Fitting a nanobody to an acidic patch on a phosphatase domain

A cluster of negatively charged side chains lies beside exposed nonpolar groups and loop backbone, and a binder that covers them must make up for the water it strips from the polar atoms. This is the problem posed by a site on a tyrosine specific protein phosphatases domain-containing protein from Rhodospirillales. All structures and binding changes here are computed predictions, not measurements.

Target sequence: MNESRPSALLHGSKNFRAVLPYQAADGRHLRSNILFRSGELSRLTETDLHVITQLNIKLICDLRTGREQSEFVSRWPEIANTKRLDLPNRDESDAGPHKIFELMKRHPGETGGLLAMDMLYRRKPKAFAKSLQMLFAALLQGDALPLLVHCHAGKDRTGFVVAMLLAAAGISRDDIIDDYIMSAHYFQAEHEAQNLAAWAKRSFGHEMHTDSTRPMVDTKRDYLEASLQEIDRGWGGVQAYLREAVGLTEADQTALQALLLL

Starting nanobody: QVQLVESGGGLVQAGGSLRLSCAASGFDIKIRIAHWYRQAPGKEREWVAAIIAGSGNTHYADSVKGRFTISRDNAKNTVYLQMNSLKPEDTAVYYCNVRALTEEGLMKRYWGQGTQVTVSS

Predicted complex (target, then binder):
Amino acid sequence: MNESRPSALLHGSKNFRAVLPYQAADGRHLRSNILFRSGELSRLTETDLHVITQLNIKLICDLRTGREQSEFVSRWPEIANTKRLDLPNRDESDAGPHKIFELMKRHPGETGGLLAMDMLYRRKPKAFAKSLQMLFAALLQGDALPLLVHCHAGKDRTGFVVAMLLAAAGISRDDIIDDYIMSAHYFQAEHEAQNLAAWAKRSFGHEMHTDSTRPMVDTKRDYLEASLQEIDRGWGGVQAYLREAVGLTEADQTALQALLLL
Amino acid sequence: QVQLVESGGGLVQAGGSLRLSCAASGFDIKIRIAHWYRQAPGKEREWVAAIIAGSGNTHYADSVKGRFTISRDNAKNTVYLQMNSLKPEDTAVYYCNVRALTEEGLMKRYWGQGTQVTVSS
């Protein structure tokens, strides 16, 4: 096995990987092959379905909008006994990109793309607080591991939600960022920038140049750091955010850690 | 026991270059991610660059992008930072940091002791 690659690779989904067994603050480690993350699942091959069956995924958390789900209908093995959790639960996310498009009009090129990503990431703590609450509740009910979390690319929404799962497990900020930046391995930036521009025009009627979309398909530490900084500003730290905005009690967190750590 | 030893620091004129090395010793470790950090006096530790093992993907702080290059030599179990076009603002203690997979299959983080880089005008 190539030591630099995740334990499982899908051909029909980009950015698919197991979350590595990072060490928590209390010395325990995240269990291997218990958390997975990926991009959208509409193009899974027959070989991919076989691989997924062997992973024995118990819960899929889909972070995509209703529009994305309609355009990219997920494939999944028929024999798998997998529960689905569709998050986020806000339809306004389909209308939300207009602020981003207007920002990018005012700031053409790379600068506009960077500003758009900063805005998107700073919004995520509030936007996903309820979704995280529902996800943690589902995990605590049992029979929810292994978990697959995904969005369209498996980078941004998935990156934030996985970061919060790792934070709840007591994984350090440095390791959370390390896990996040691994997404860069799975994308060819120029091709993905062109695909994003085409999708924005097709789906929303907005013209976007690849100079602007290139930052949006990149994986940069600063992007997730913007979410973490917003958490620090708004709640004083990630543990306070999890407690106050997400509703993860100390008892809940202890129980969650017993499920996730070894 | 695993130790990381940085070398290659020193005094250099603005516009000059230095190459930092970080050698792992003790026993074989499987480096998954390697980083360079730096800390100037009175400031918090600042992330500088990362390289992901295998794929070779690199990431850089905006302040060093285009001037610094992180690399590694798997055979020598060594991580490098090539620093070009150095500025006085680059003056700091530079720390090597790696996440490595142990023989037991666990991810552990290791830090070096640091090497001083001083850039004079």

Numbering runs sequentially along each chain and follows no antibody scheme. The nanobody's binding loops are CDR1, CDR2 and CDR3. Each variant is made from and compared with the reference, the best design so far, beginning with the starting nanobody.

Q: Binder His59 in CDR2 rests against target Ile181 and hydrogen-bonds to the backbone of target Thr219. What does H59Y do?

A: The variant is predicted to bind worse and is set aside. No reliable bound arrangement emerges, so the tyrosine's contacts are unknown. Its longer side chain may be unable to keep histidine's hydrogen bond.

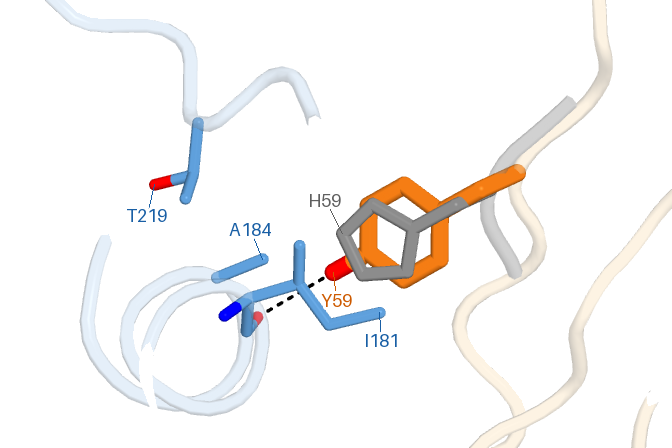
H59Y near target Ile181, Ala184 and Thr219, with the old side chain gray, the new one orange and target residues blue. Each close-up shows one of several predicted models, with close polar atoms joined by dashes; the text goes by what most predictions agree on, which may be fewer bonds.

Q: Binder Arg109 in CDR3 forms salt bridges with target Asp175 and Asp178. How does R109K fare?

A: It is predicted to bind better and becomes the reference. Lys109 keeps the bridge to Asp175, gives up Asp178 and hydrogen-bonds to target Ser172, while binder Leu101 gains contact with target Pro21. Lysine's compact charged tip may fit this end of the acidic helix more easily.

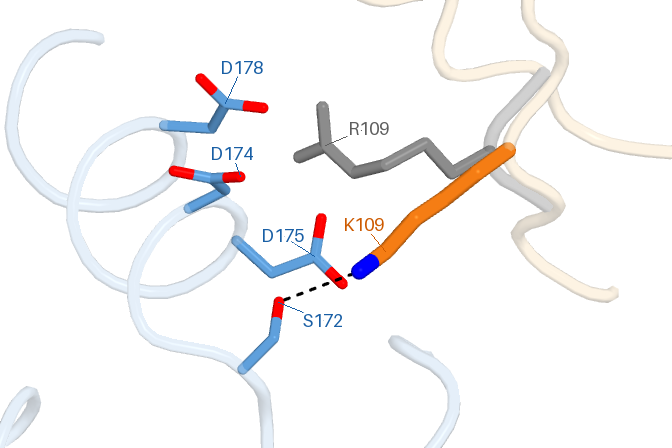
R109K beside target Ser172, Asp174, Asp175 and Asp178.

Q: Binder His35 in CDR1 hydrogen-bonds to target Asp178. What follows from H35S?

A: Predicted binding is far worse, and His35 stays. Ser35 has no lasting contact with the target, probably because its hydroxyl cannot reach the carboxylate.

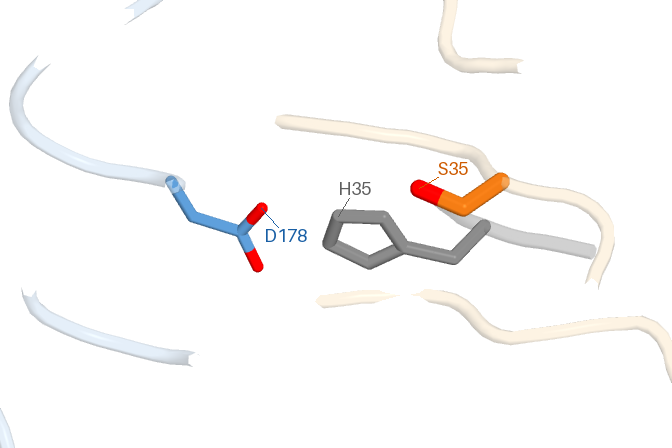
H35S beside target Asp178.

Q: Binder Ile33 in CDR1 lies against target Asp178 and Met182, binder Ile52 in CDR2 against Met182, and binder Leu106 in CDR3 against target His29. What happens with I33S/I52L/L106F?

A: This variant is predicted to bind far worse and is dropped. It has no dependable placement on the target. Shrinking one isoleucine and reshaping the other could spoil the packing around Met182, but this variant cannot separate the mutations' effects.

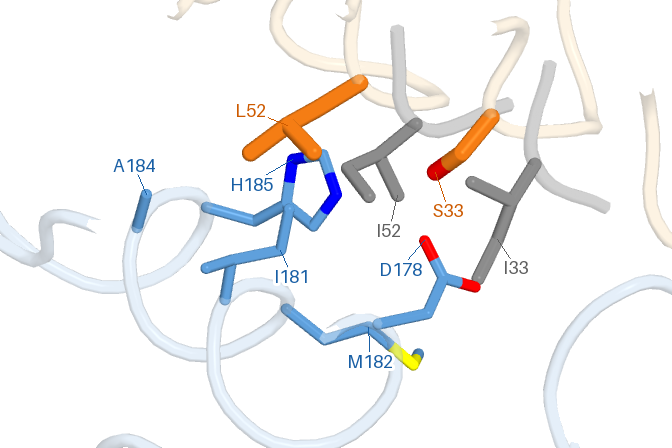
I33S/I52L with target Asp178, Ile181, Met182, Ala184 and His185.

Q: Binder Ser55 in CDR2 touches target His185. In CDR3, Arg99 forms salt bridges with target Asp175 and Asp178, and Leu106 meets target His29. What does S55K/R99V/L106N do?

A: The combination is predicted to bind far worse, so the reference stands. How it would dock is uncertain. Losing the positive charge at binder position 99 is a plausible cause, though either of the other mutations may contribute.

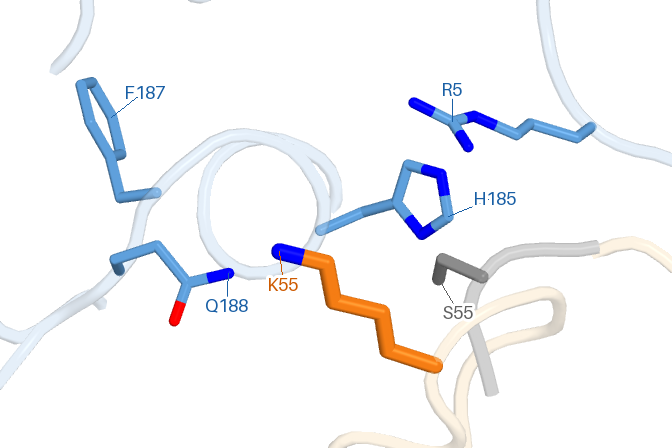
S55K near target Arg5, His185, Phe187 and Gln188.

Q: Binder Leu106 still sits against target His29. How does L106F fare alone?

A: It is predicted to bind better and is carried forward. Phe106 keeps the His29 contact, and binder Arg99 now also presses against target Asp178. A flat ring may offer the histidine a better packing surface. The result suggests that the loss with I33S/I52L/L106F involves one or both isoleucine mutations.

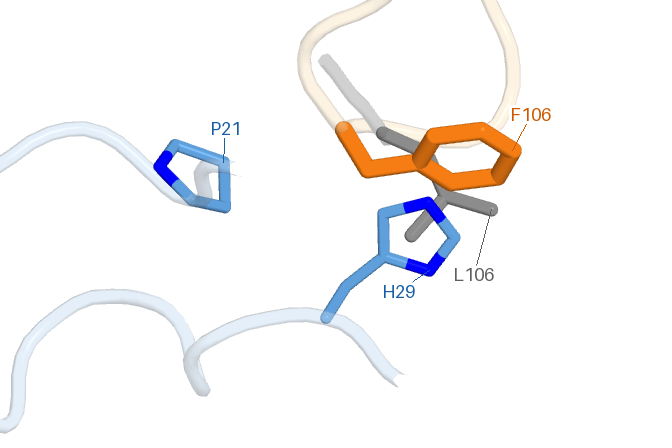
L106F beside target Pro21 and His29.

Q: F106Y adds a hydroxyl to the binder ring that meets target His29. What is the effect?

A: Predicted binding is about the same, and the reference keeps Phe106. Tyr106 touches target Gln23 as well as His29. The shared ring seems to be what matters, with little added by the hydroxyl.

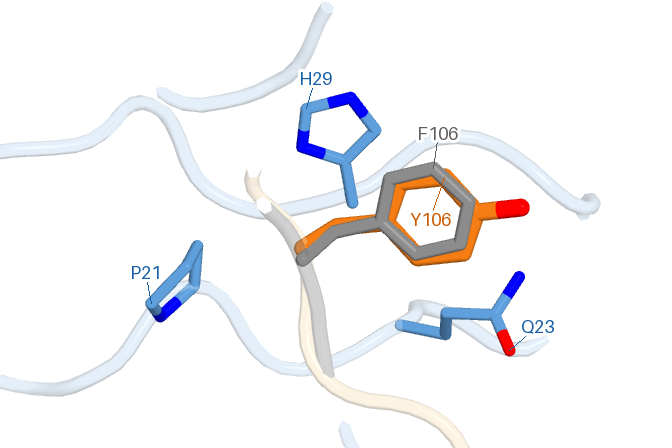
F106Y with target Pro21, Gln23 and His29.

Q: Binder Asn57 in CDR2 lies against target Ala184 and hydrogen-bonds to its backbone. What comes of N57D?

A: The variant is predicted to bind better and takes over as the reference. Asp57 moves both the packing and the backbone hydrogen bond to target His185. Aspartate is close to asparagine in size but is a stronger hydrogen-bond acceptor, which may suit a backbone NH in this loop.

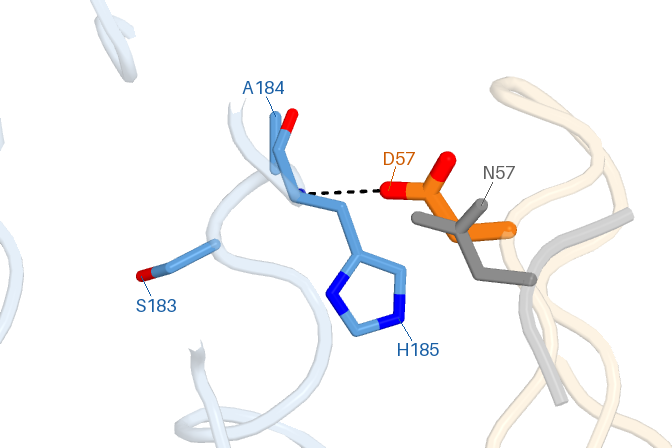
N57D beside target Ser183, Ala184 and His185.

Q: Binder Ala34 in CDR1 makes no regular contact with the target. What does A34M do?

A: It is predicted to bind far worse and is discarded. Met34 makes no regular contact either, but the nanobody shifts on the target. Binder Tyr37 gains packing and a hydrogen bond with target Asp174, while binder Arg32 and Ile33 lose their packing against target Leu20 and Asp178, respectively. Binder Asp57 also loses its hydrogen bond to target His185. The larger side chain probably takes up room within the nanobody and displaces its neighbors.

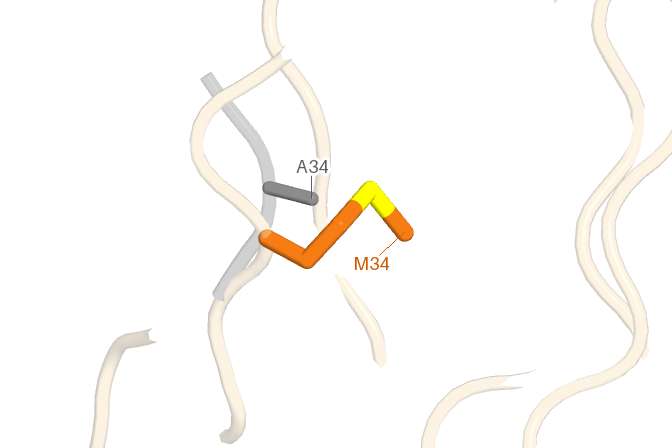
A34M, with no target residue close enough to be drawn.

Q: Binder Arg32 in CDR1 leans on target Leu20. How does R32I compare?

A: Predicted binding is essentially unchanged, so Arg32 remains. Ile32 contacts target Met182 instead. One packing contact apparently substitutes for another, and the charge seems dispensable here.

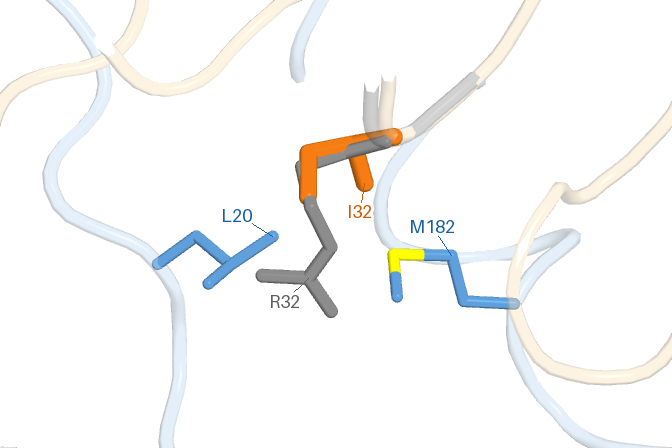
R32I with target Leu20 and Met182.

Q: Binder Asp57 touches target His185 and hydrogen-bonds to its backbone. What happens with D57W?

A: The variant is predicted to bind far worse, and Asp57 is kept. Trp57 spreads over target Ile181, Ala184 and His185 without the hydrogen bond. Binder Ser55 gains contact with His185, and binder His59 leaves Ile181 for target Lys220 and Arg221. The added packing seems unable to repay the lost polar bond and the disturbance to His59.

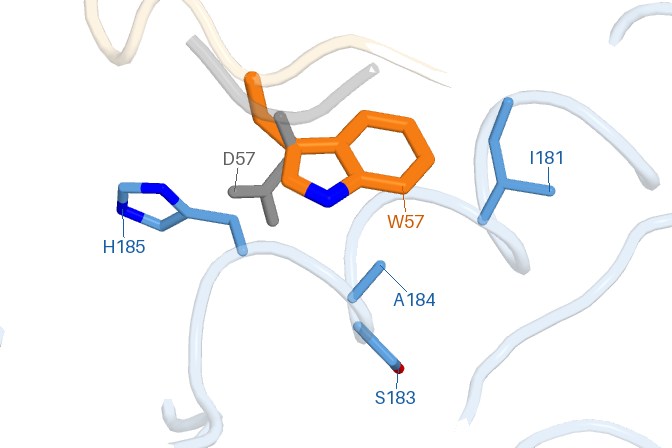
D57W with target Ile181, Ser183, Ala184 and His185.

Q: Binder Lys109 has a hydrogen bond to target Ser172 and a salt bridge to target Asp175. What does K109Y do?

A: Binding is predicted to be worse, so Lys109 stays. Tyr109 hydrogen-bonds to both residues and rests against Asp175, but it is neutral. Hydrogen bonds alone appear to be a poor replacement for charge at this acidic patch.

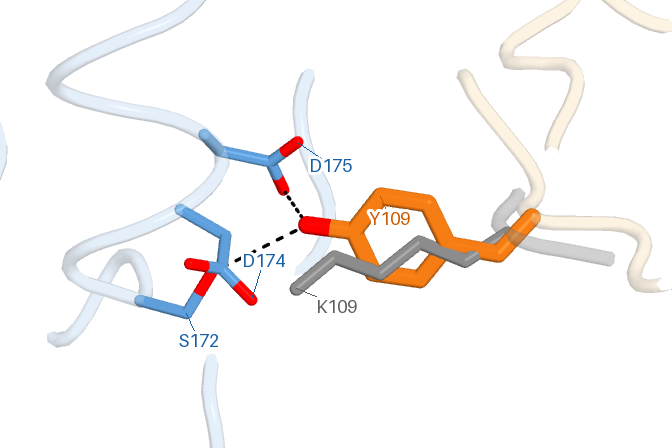
K109Y beside target Ser172, Asp174 and Asp175.

Q: Binder Gly105 in CDR3 only grazes target Pro21 and Ser32. How does G105L fare?

A: It is predicted to bind worse and is not kept. Leu105 makes the same glancing contacts, so these do not explain the result. The loop may need a backbone shape that glycine adopts more easily.

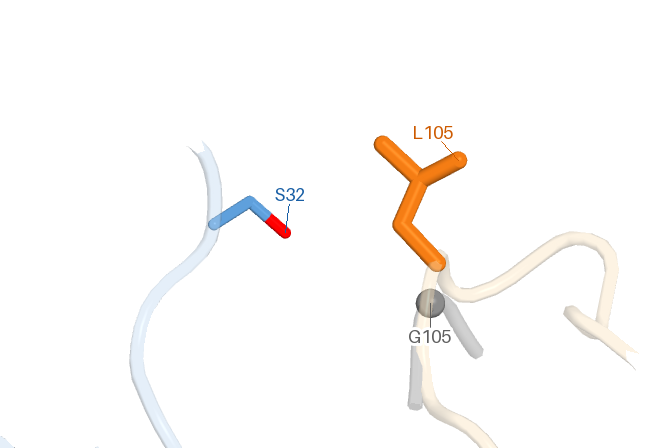
G105L near target Ser32.

Q: Binder Arg99 forms salt bridges with target Asp175 and Asp178 and lies against the latter. What follows from R99T?

A: This variant is predicted to bind worse, leaving the reference unchanged. Thr99 scarcely reaches either aspartate. Binder Lys109 picks up a bridge to Asp178, while binder Asp57 loses its hydrogen bond to target His185. A short, neutral side chain probably leaves the acids less well paired, even with help from Lys109.

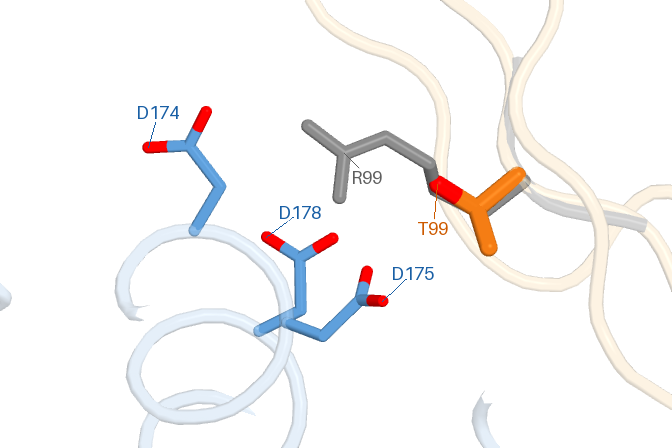
R99T with target Asp174, Asp175 and Asp178.

Q: Binder Lys30 in CDR1 and Glu103 in CDR3 have no persistent target contacts, while binder Arg99 pairs with target Asp175 and Asp178. What does K30E/R99K/E103S do?

A: It is predicted to bind better and becomes the reference. Lys99 keeps arginine's contacts and adds a salt bridge to target Asp174 and a hydrogen bond to that residue's backbone. Binder Lys109 also gains a bridge to Asp174, while Glu30 and Ser103 find no steady partners. The contacts suggest that lysine fits the acidic cluster well, but R99K is not tested alone, so the gain belongs to the mutations together.

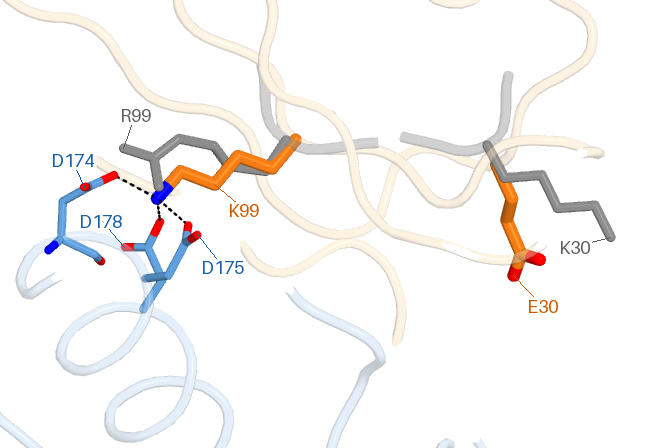
K30E/R99K, shown with target Asp174, Asp175 and Asp178.

The best design overall carries K30E/N57D/R99K/E103S/L106F/R109K and is predicted to bind far better than the starting nanobody, with a confidently modelled interface.

Final nanobody: QVQLVESGGGLVQAGGSLRLSCAASGFDIEIRIAHWYRQAPGKEREWVAAIIAGSGDTHYADSVKGRFTISRDNAKNTVYLQMNSLKPEDTAVYYCNVKALTSEGFMKKYWGQGTQVTVSS

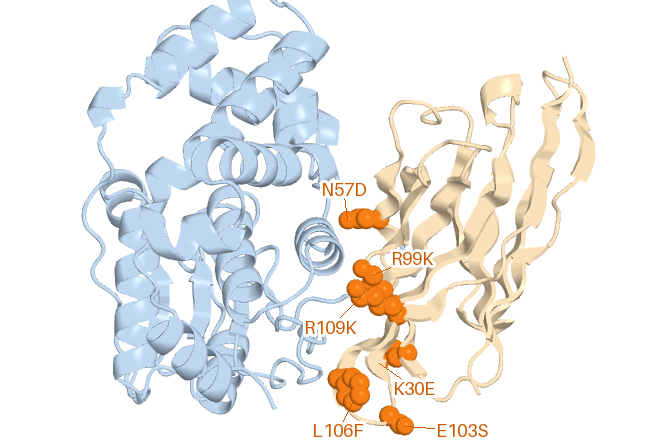
The whole final complex, with the target pale blue, the binder pale orange and side chains that differ from the start as orange spheres.

Against this target, the predictions favor long, positively charged side chains at binder positions 99 and 109, facing target Asp174, Asp175 and Asp178. Lysine is preferred to arginine at 109, while its advantage at 99 is seen only alongside other mutations. Binder His35 supplies a hydrogen bond to the same acidic helix that serine does not replace.

Around this charged center, the predictions favor a small hydrogen-bond acceptor, aspartate, at binder position 57 for the backbone of target His185, and histidine at 59 for target Ile181 and Thr219. They favor an aromatic ring at binder position 106 against target His29, with phenylalanine and tyrosine about equal. Binder Ile33 and Ile52 cover target Ile181 and Met182 and seem worth keeping, though neither is tested alone. Binder Met107 lies along target Leu20, Pro21 and Tyr22, and framework Trp47 meets target Arg221, but no variant probes them.

Binder position 32 tolerates isoleucine as well as arginine. The predictions argue against removing the charge at binder positions 99 or 109, shortening the side chain at 35, placing larger rings at 57 or 59, and adding bulk at Ala34 or Gly105, where small residues appear to matter despite little or no contact with the target.